# Tuning a minibinder against Pseudomonas acyl carrier protein

The binder covers a patch of helices and loops on the acyl carrier protein of Pseudomonas, where hydrophobic side chains lie among polar groups and exposed backbone.

Target sequence: MDRFAIEKKVIRYVCELAGVEQIAKTDELFSSGRLTSLKALSLIQWMESTFSIAVEGRDISPDNLRSVEAVSRFIELKTSR

Starting binder, 76 residues: SEEELRRLREEIRRLYEELKREYEEVRGEFSERERSLLPKVFMLYDVHKDSDDEEMLDFLYSVLLEAREYVREQMQ

This is the structural model for those sequences.
Amino acid sequence: MDRFAIEKKVIRYVCELAGVEQIAKTDELFSSGRLTSLKALSLIQWMESTFSIAVEGRDISPDNLRSVEAVSRFIELKTSR
Amino acid sequence: SEEELRRLREEIRRLYEELKREYEEVRGEFSERERSLLPKVFMLYDVHKDSDDEEMLDFLYSVLLEAREYVREQMQ
């Protein structure tokens, strides 16, 4: 699955999770208050089931989760193995 | 500073111990999905509790605090 397709799925889910109609791929997800920190774990569960990947504890960090762009890059990396 | 990081790690440890104890009291009332989420919170703590990265520790603190509030709501 290419990066563009991944980003579209992530945007749709994040919008649902945050209760907003749209979000830019560079928008801060947690520091902005768009998502509560615990919702990061819901996002991770969704990623695992949707893309059939395993997310390790060390992968769960602000660097990987701060934006749609970061999340999408992480998913792409995990699925390219 | 290192002293501020040490205090943050200690507060995180205190929060984790409270969450773990309180979760065991009510774990049977959680859905299967929720039961799979809480172990991820505990694993997150185990992996990052000694981090030198303040942003990572702030994130960990927030997750633990929110999880404890969630667990306490199930106790009510």

The binder's second helix runs past target Leu41 and Gln45 to the loop around Gly57, while its third meets the target near Ser37 and Pro62. All structures and outcomes here are model predictions, and experiments might disagree. Each variant is made from the best design so far and compared with it, and its mutations carry forward only where stated.

## Methionine 56 to glutamate, phenylalanine 59 to tyrosine

Binder Met56 touches target Ser61, and Phe59 meets target Ser37, Ala40 and Pro62. What does added polarity do here?

Predicted affinity decreases sharply, and the binder has no reliable placement. Burying polar groups may be costly, though either mutation could be responsible.

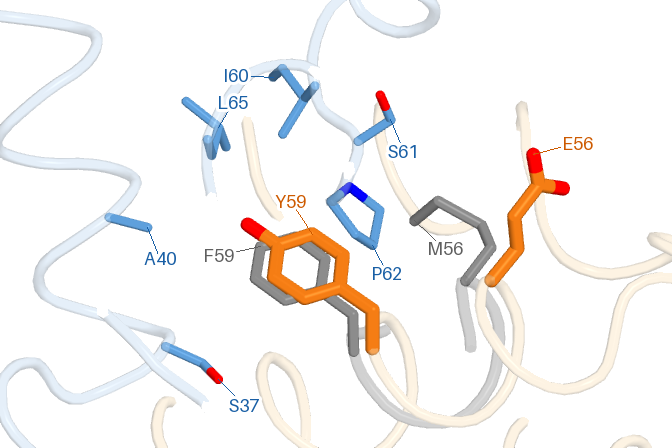
Methionine 56 to glutamate and phenylalanine 59 to tyrosine, old side chains gray and new orange, with target Ser37, Ser61 and Pro62 in blue. The close-ups each come from a single predicted structure, whose polar contacts are dashed; the text follows the consensus of the predictions, so the two can differ.

## Arginine 33 to serine, histidine 48 to valine

Binder Arg33 grazes target Tyr13 and Gln45, while His48 hydrogen-bonds to the target backbone at Gly57 and Ile60. How do smaller residues fare?

Computed binding goes far down, leaving the pose uncertain. Valine's side chain cannot form hydrogen bonds, a plausible cause.

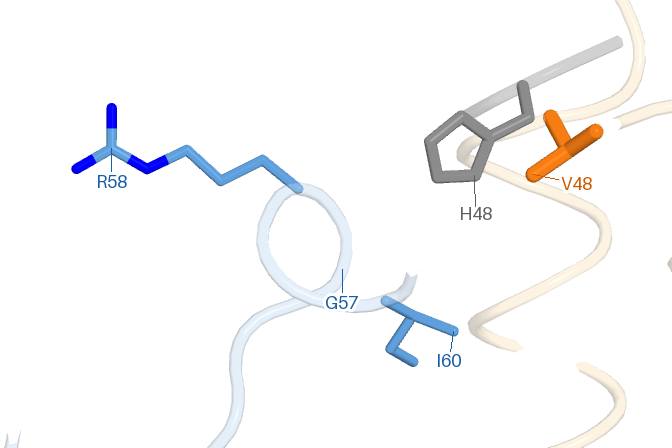
Histidine 48 to valine, beside target Gly57, Arg58 and Ile60.

## Leucine 37 to arginine, glutamate 55 to threonine

Binder Leu37 rests on target Leu41 and Gln45; Glu55 touches target Pro62 and forms a salt bridge with target Arg66. What follows when both change charge?

The calculation strongly disfavors it. Arginine keeps leucine's partners and hydrogen-bonds to target Ser42, but threonine scarcely reaches Pro62, and binder Met56 leaves target Ser61. Those losses, salt bridge included, probably outweigh the gain.

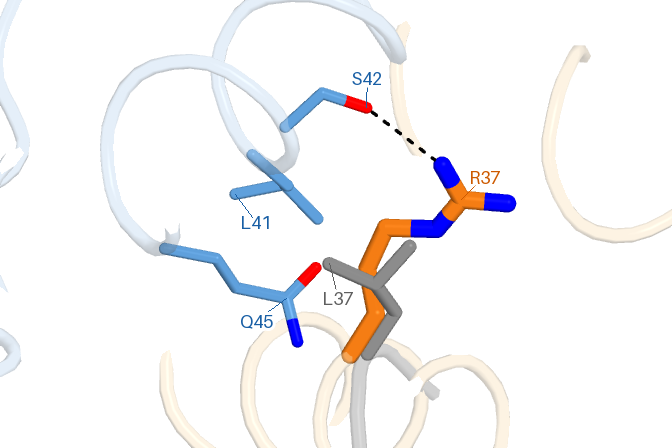
Leucine 37 to arginine, with target Leu41, Ser42 and Gln45.

## Leucine 44 to methionine, glutamate 66 to alanine

Binder Leu44 touches target Ile60. Binder Glu66 lies against target Thr36, Ser37 and Leu38, hydrogen-bonding to the backbone of the last two. Do these swaps matter?

Predicted binding is essentially unchanged. Methionine still meets Ile60, and alanine still meets Ser37 and Leu38. The hydrogen bonds may be dispensable, or offset by new contacts such as binder Phe59 against target Phe30.

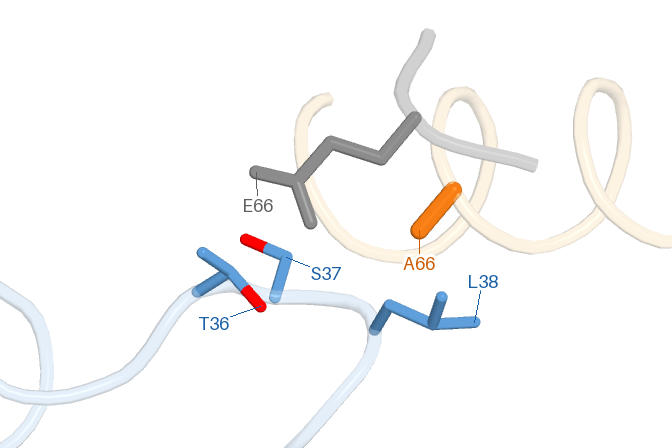
Glutamate 66 to alanine, near target Thr36, Ser37 and Leu38.

## Valine 63 to histidine, glutamate 66 to valine

Binder Val63 touches target Ser37, beside the backbone that Glu66 holds. What if polar and hydrophobic character trade places?

The predicted effect is strongly negative, and no dependable pose emerges. Since the glutamate could be removed before, suspicion falls on histidine's bulk, although valine also suits helices less well than alanine.

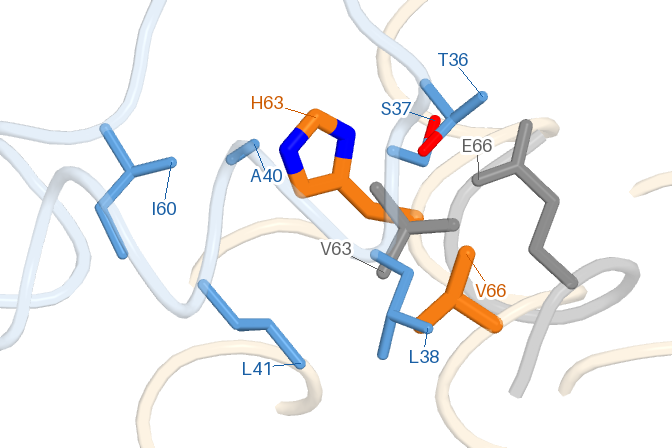
Valine 63 to histidine and glutamate 66 to valine, facing target Thr36, Ser37 and Leu38.

## Lysine 40 to proline, methionine 43 to serine

Binder Lys40 touches target Gln45 and pairs with target Glu48; Met43 covers target Gly57. How does the second helix take these replacements?

Predicted binding is greatly reduced. Proline only brushes target Leu41, and serine hardly reaches Gly57. Besides the lost packing, proline probably strains the helix.

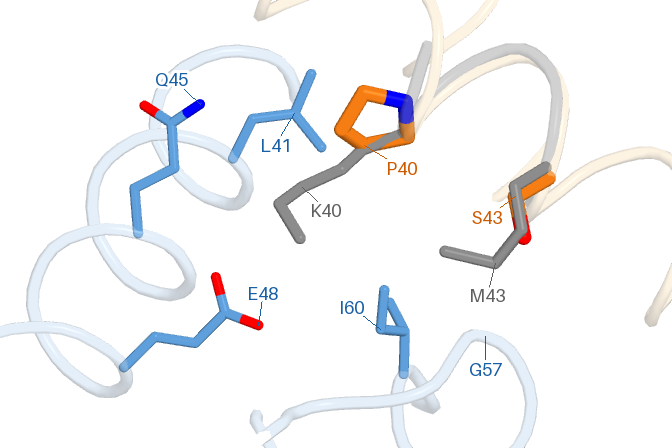
Lysine 40 to proline and methionine 43 to serine, opposite target Leu41, Gln45, Glu48 and Gly57.

## Arginine 33 to histidine, glutamate 55 to glutamine

Binder Arg33 skims the target, while Glu55 sits near both the target's positive Arg66 and its negative Asp63. Are neutral residues preferable?

Predicted affinity decreases. Histidine hydrogen-bonds to target Gln45, and glutamine stays on target Pro62 without the salt bridge. The attraction seems worth more than relief from the repulsion.

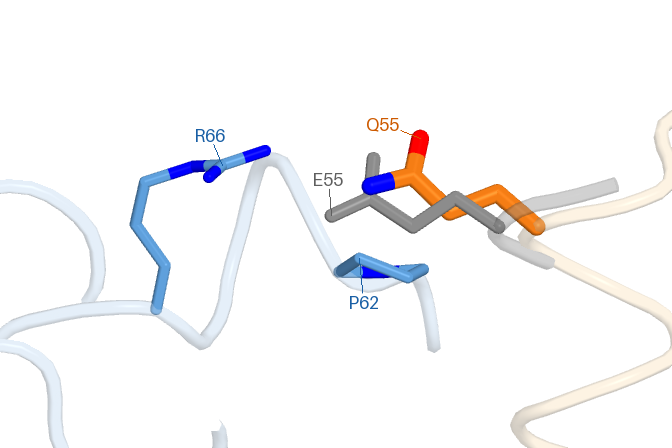
Glutamate 55 to glutamine, with target Pro62 and Arg66.

## Glutamate 55 to isoleucine, valine 63 to histidine

Binder Glu55 pairs with target Arg66, and Val63 meets target Ser37. Can a branched hydrocarbon and a polar ring serve instead?

Computed binding goes down steeply. There is no trustworthy pose to inspect, but a missing salt bridge and crowding by histidine could both contribute.

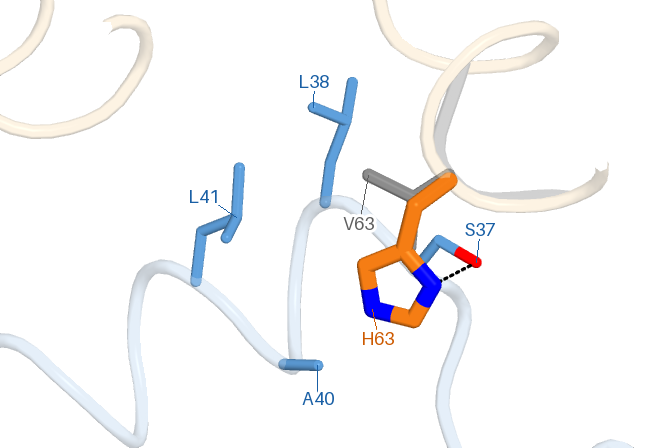
Valine 63 to histidine, near target Ser37, Leu38, Ala40 and Leu41.

## Phenylalanine 59 to glutamine, serine 62 to glutamine

Binder Phe59 lies against target Ser37, Ala40 and Pro62, whereas Ser62 just reaches target Ser37. What do two amides offer?

They are heavily disfavored by the calculation, which cannot place the binder reliably. Losing the aromatic surface is the likelier cause.

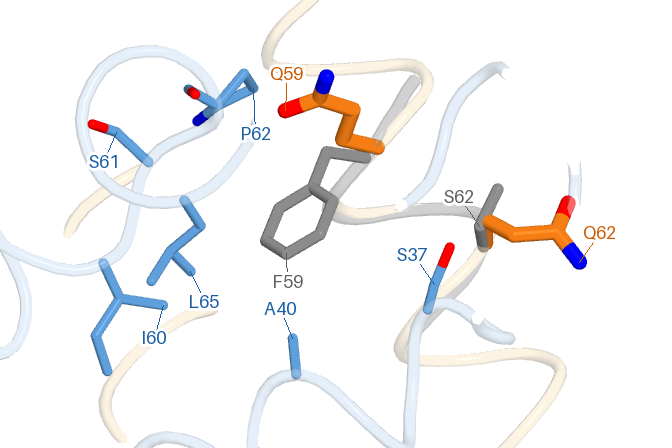
Phenylalanine 59 to glutamine and serine 62 to glutamine, overlaid on the earlier pose, with target Ser37, Ala40 and Pro62.

## Valine 63 to alanine, glutamate 66 to glutamine

Binder Val63 and Glu66 together cover target Thr36 through Leu38. What comes of trimming one and neutralizing the other?

Predicted binding is reduced. Glutamine hydrogen-bonds to target Thr36 and the Leu38 backbone, but alanine nearly loses target Ser37, and binder Phe59 leaves target Pro62. Looser packing may be to blame.

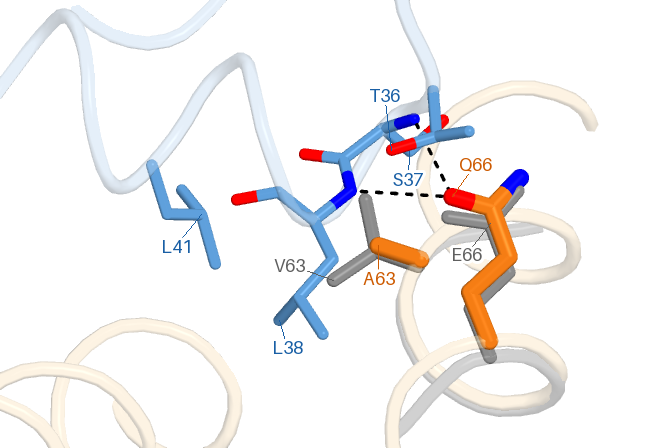
Valine 63 to alanine and glutamate 66 to glutamine, beside target Thr36, Ser37 and Leu38.

## Leucine 44 to alanine, tyrosine 70 to phenylalanine

Binder Leu44 touches target Ile60, and Tyr70 has no consistent target partner. What happens when both lose atoms?

Computed binding stays about level. Alanine still reaches Ile60, and phenylalanine meets target Leu38. Position 44 appears tolerant of a smaller residue, though a gain could mask a loss.

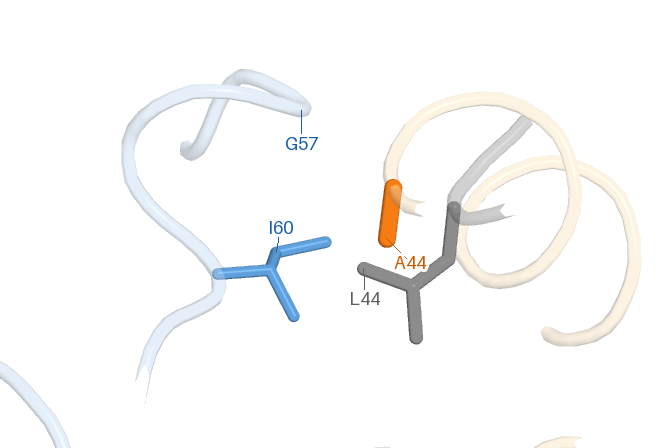
Leucine 44 to alanine, with target Gly57 and Ile60.

## Methionine 43 to tyrosine, methionine 56 to isoleucine

These binder methionines rest on target Gly57 and Ser61, respectively. Do stiffer side chains suit that loop?

Predicted affinity decreases greatly, with no settled pose. Methionine's flexibility may let it follow the loop where a ring or branch cannot.

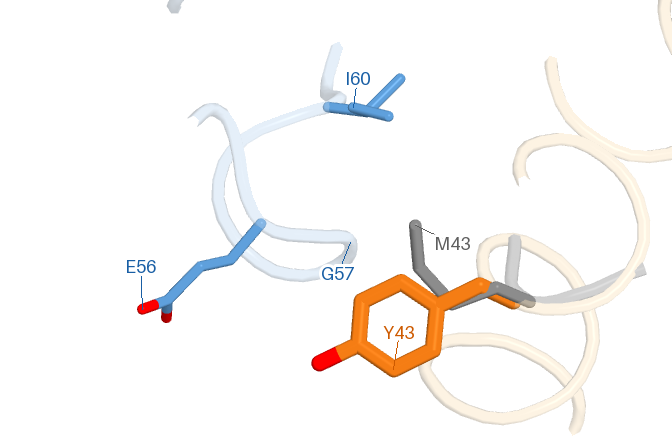
Methionine 43 to tyrosine, near target Glu56, Gly57 and Ile60.

## Glutamate 55 to proline, phenylalanine 59 to alanine

Binder Glu55 and Phe59 both touch target Pro62. How do compact replacements compare?

The predicted effect is large and negative, and the binder's position becomes uncertain. Removing both the salt bridge and the ring probably leaves little to hold this region.

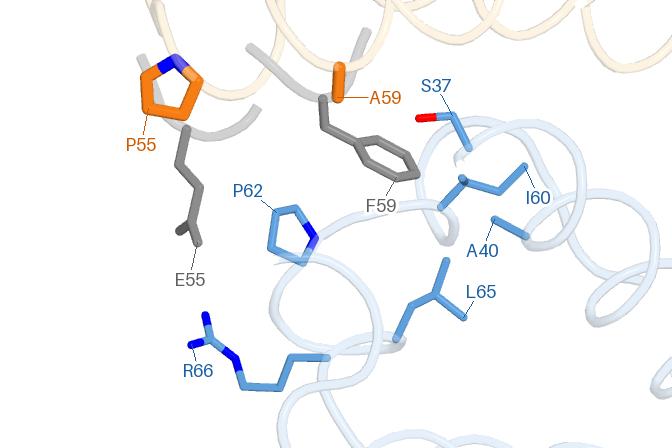
Glutamate 55 to proline and phenylalanine 59 to alanine, facing target Ala40, Pro62 and Arg66.

## Glutamate 55 to aspartate, glutamate 66 to tryptophan

Binder Glu55 reaches target Arg66, and binder Glu66 holds the target backbone at Ser37 and Leu38. What about a shorter acid and a large ring?

Predicted binding is much reduced, without a convincing pose. Aspartate may fall short, or tryptophan may not fit. The starting binder remains the best design so far.

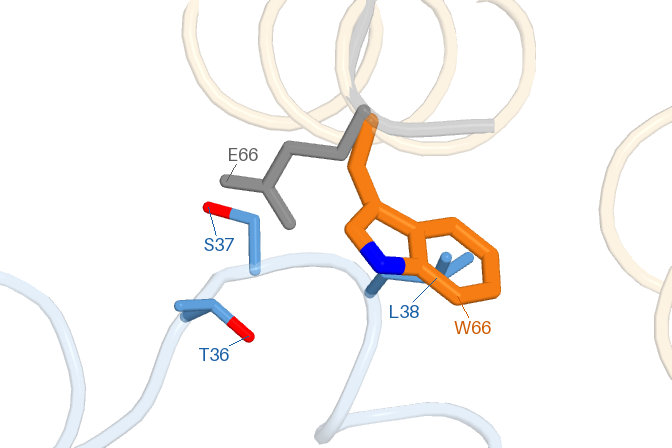
Glutamate 66 to tryptophan, overlaid on the earlier pose, with target Thr36, Ser37 and Leu38.

## Arginine 33 to glutamine, valine 47 to alanine

Binder Arg33 grazes target Tyr13 and Gln45, and Val47 sits on target Gly57 and Arg58. What does shrinking both do?

Predicted affinity increases, and both mutations carry forward. Glutamine only brushes Gln45, while alanine keeps valine's partners. Binder Lys40, Met43 and His48 gain contacts with target Ile44, Glu56 and Arg58, respectively. Alanine may let the helix settle closer, although its contribution is not isolated.

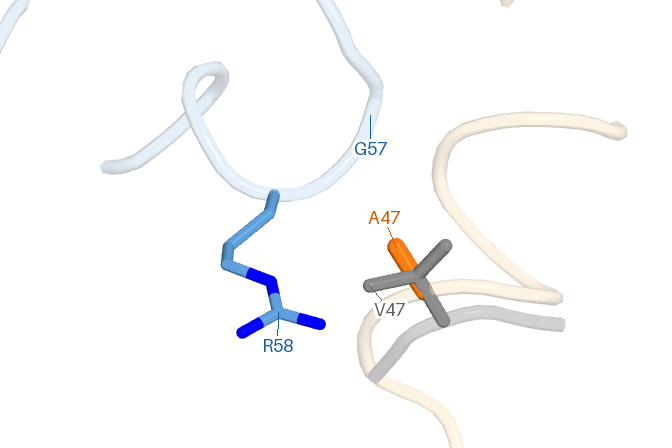
Valine 47 to alanine, against target Gly57 and Arg58.

## Leucine 44 to arginine, glutamate 55 to arginine

Binder Leu44 touches target Ile60, and Glu55 lies by target Pro62, Asp63 and Arg66. How are two positive charges received?

Computed binding goes down, and the pose shifts. Binder Arg44 meets target Leu41 and pairs with target Glu48, while binder Arg55 merely skims the loop. The new salt bridge apparently cannot repay the loss of the old arrangement.

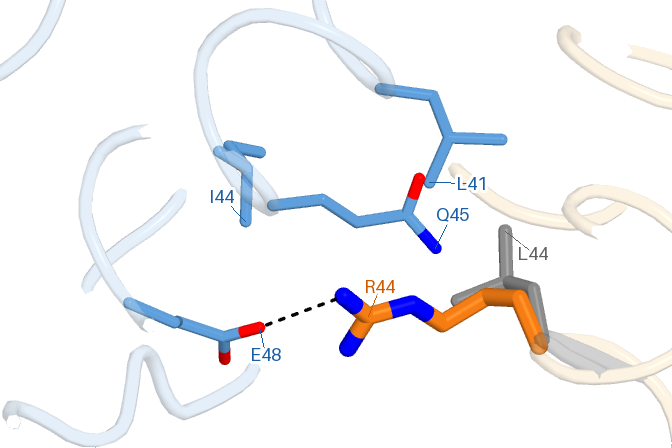
Leucine 44 to arginine, with the old binder overlaid on the new pose, near target Leu41 and Glu48.

## Lysine 40 to leucine, valine 63 to isoleucine

Binder Lys40 now lies across target Leu41, Ile44 and Gln45 and pairs with Glu48; binder Val63 touches target Ser37. Is more hydrocarbon worth a salt bridge?

Predicted binding is improved, and both mutations are kept. Leucine retains lysine's packing partners, and isoleucine stays on Ser37. Binder Phe59 trades target Ser37 and Ala40 for Phe30, Ser61 and Leu65. Better hydrophobic packing is a likely explanation, with the credit belonging to the pair.

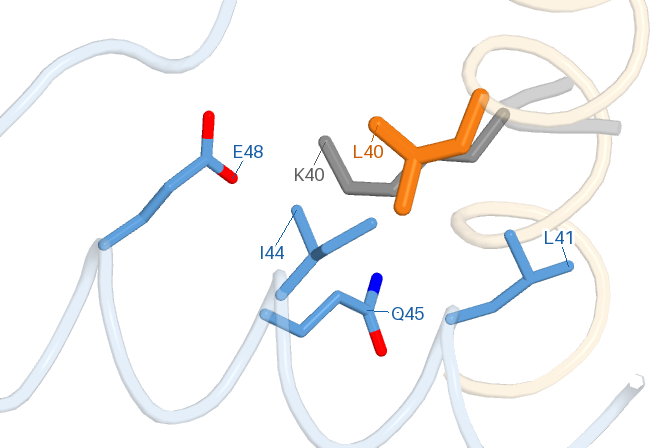
Lysine 40 to leucine, among target Leu41, Ile44, Gln45 and Glu48.

## Leucine 37 to histidine, methionine 43 to arginine

Binder Leu37 touches target Leu41 and Gln45, and Met43 covers target Glu56 and Gly57. Can polar replacements find partners there?

The variant is disfavored by the calculation. Histidine hydrogen-bonds to Gln45, but arginine forms no salt bridge with Glu56 and only grazes target Val55 and Gly57. Losing methionine's packing probably dominates.

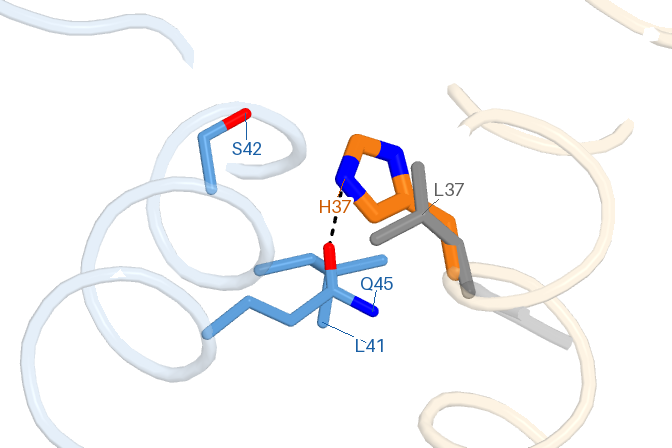
Leucine 37 to histidine, with target Leu41, Ser42 and Gln45.

## Isoleucine 63 to tyrosine, tyrosine 70 to isoleucine

Binder Ile63 rests on target Ser37, and Tyr70 lightly touches target Leu38. What if they swap?

Predicted affinity decreases sharply. The new tyrosine still meets Ser37 and the isoleucine finds no lasting partner, while binder Ser36, Leu37 and Leu40 all lose target Gln45. The ring may wedge the second helix away.

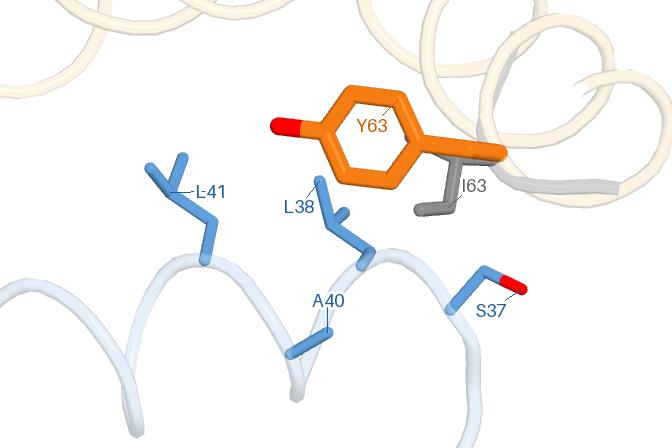
Isoleucine 63 to tyrosine, beside target Ser37, Leu38, Ala40 and Leu41.

## What this target wants from a binder

The best design overall combines arginine 33 to glutamine, lysine 40 to leucine, valine 47 to alanine and valine 63 to isoleucine. Its predicted binding is greatly improved over the start, and its interface is modelled with confidence.

Final sequence: SEEELRRLREEIRRLYEELKREYEEVRGEFSEQERSLLPLVFMLYDAHKDSDDEEMLDFLYSILLEAREYVREQMQ

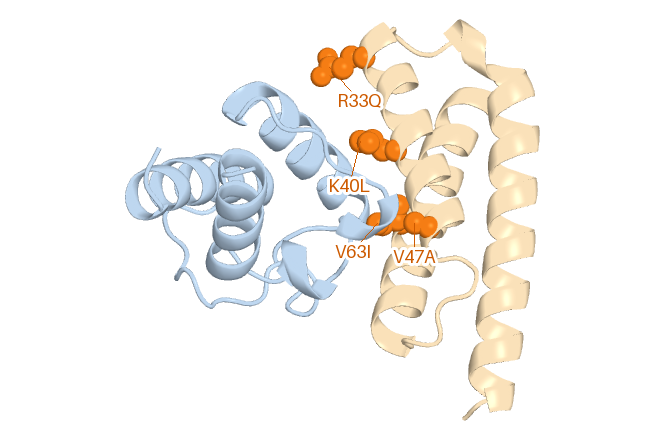
The final complex, target pale blue and binder pale orange, with mutated side chains as orange spheres.

Because mutations come in pairs, preferences at single positions are inferences. On the binder's second helix, the predictions favor leucines at 37 and 40 over target Leu41 and Gln45. Against the target's Gly57 loop, they favor flexible Met43, small Ala47 and His48 with its hydrogen bonds to the backbone.

On the third helix, they favor Glu55 paired with target Arg66, Met56 on target Ser61, Phe59 among target Phe30, Pro62 and Leu65, and a medium aliphatic residue at 63. Binder positions 44 and 66 seem more forgiving, since each accepts alanine in one variant.

The calculations argue against rings at 63, proline within the second helix, and giving up Glu55 or Phe59. They also disfavor trading away established packing for a new hydrogen bond or salt bridge.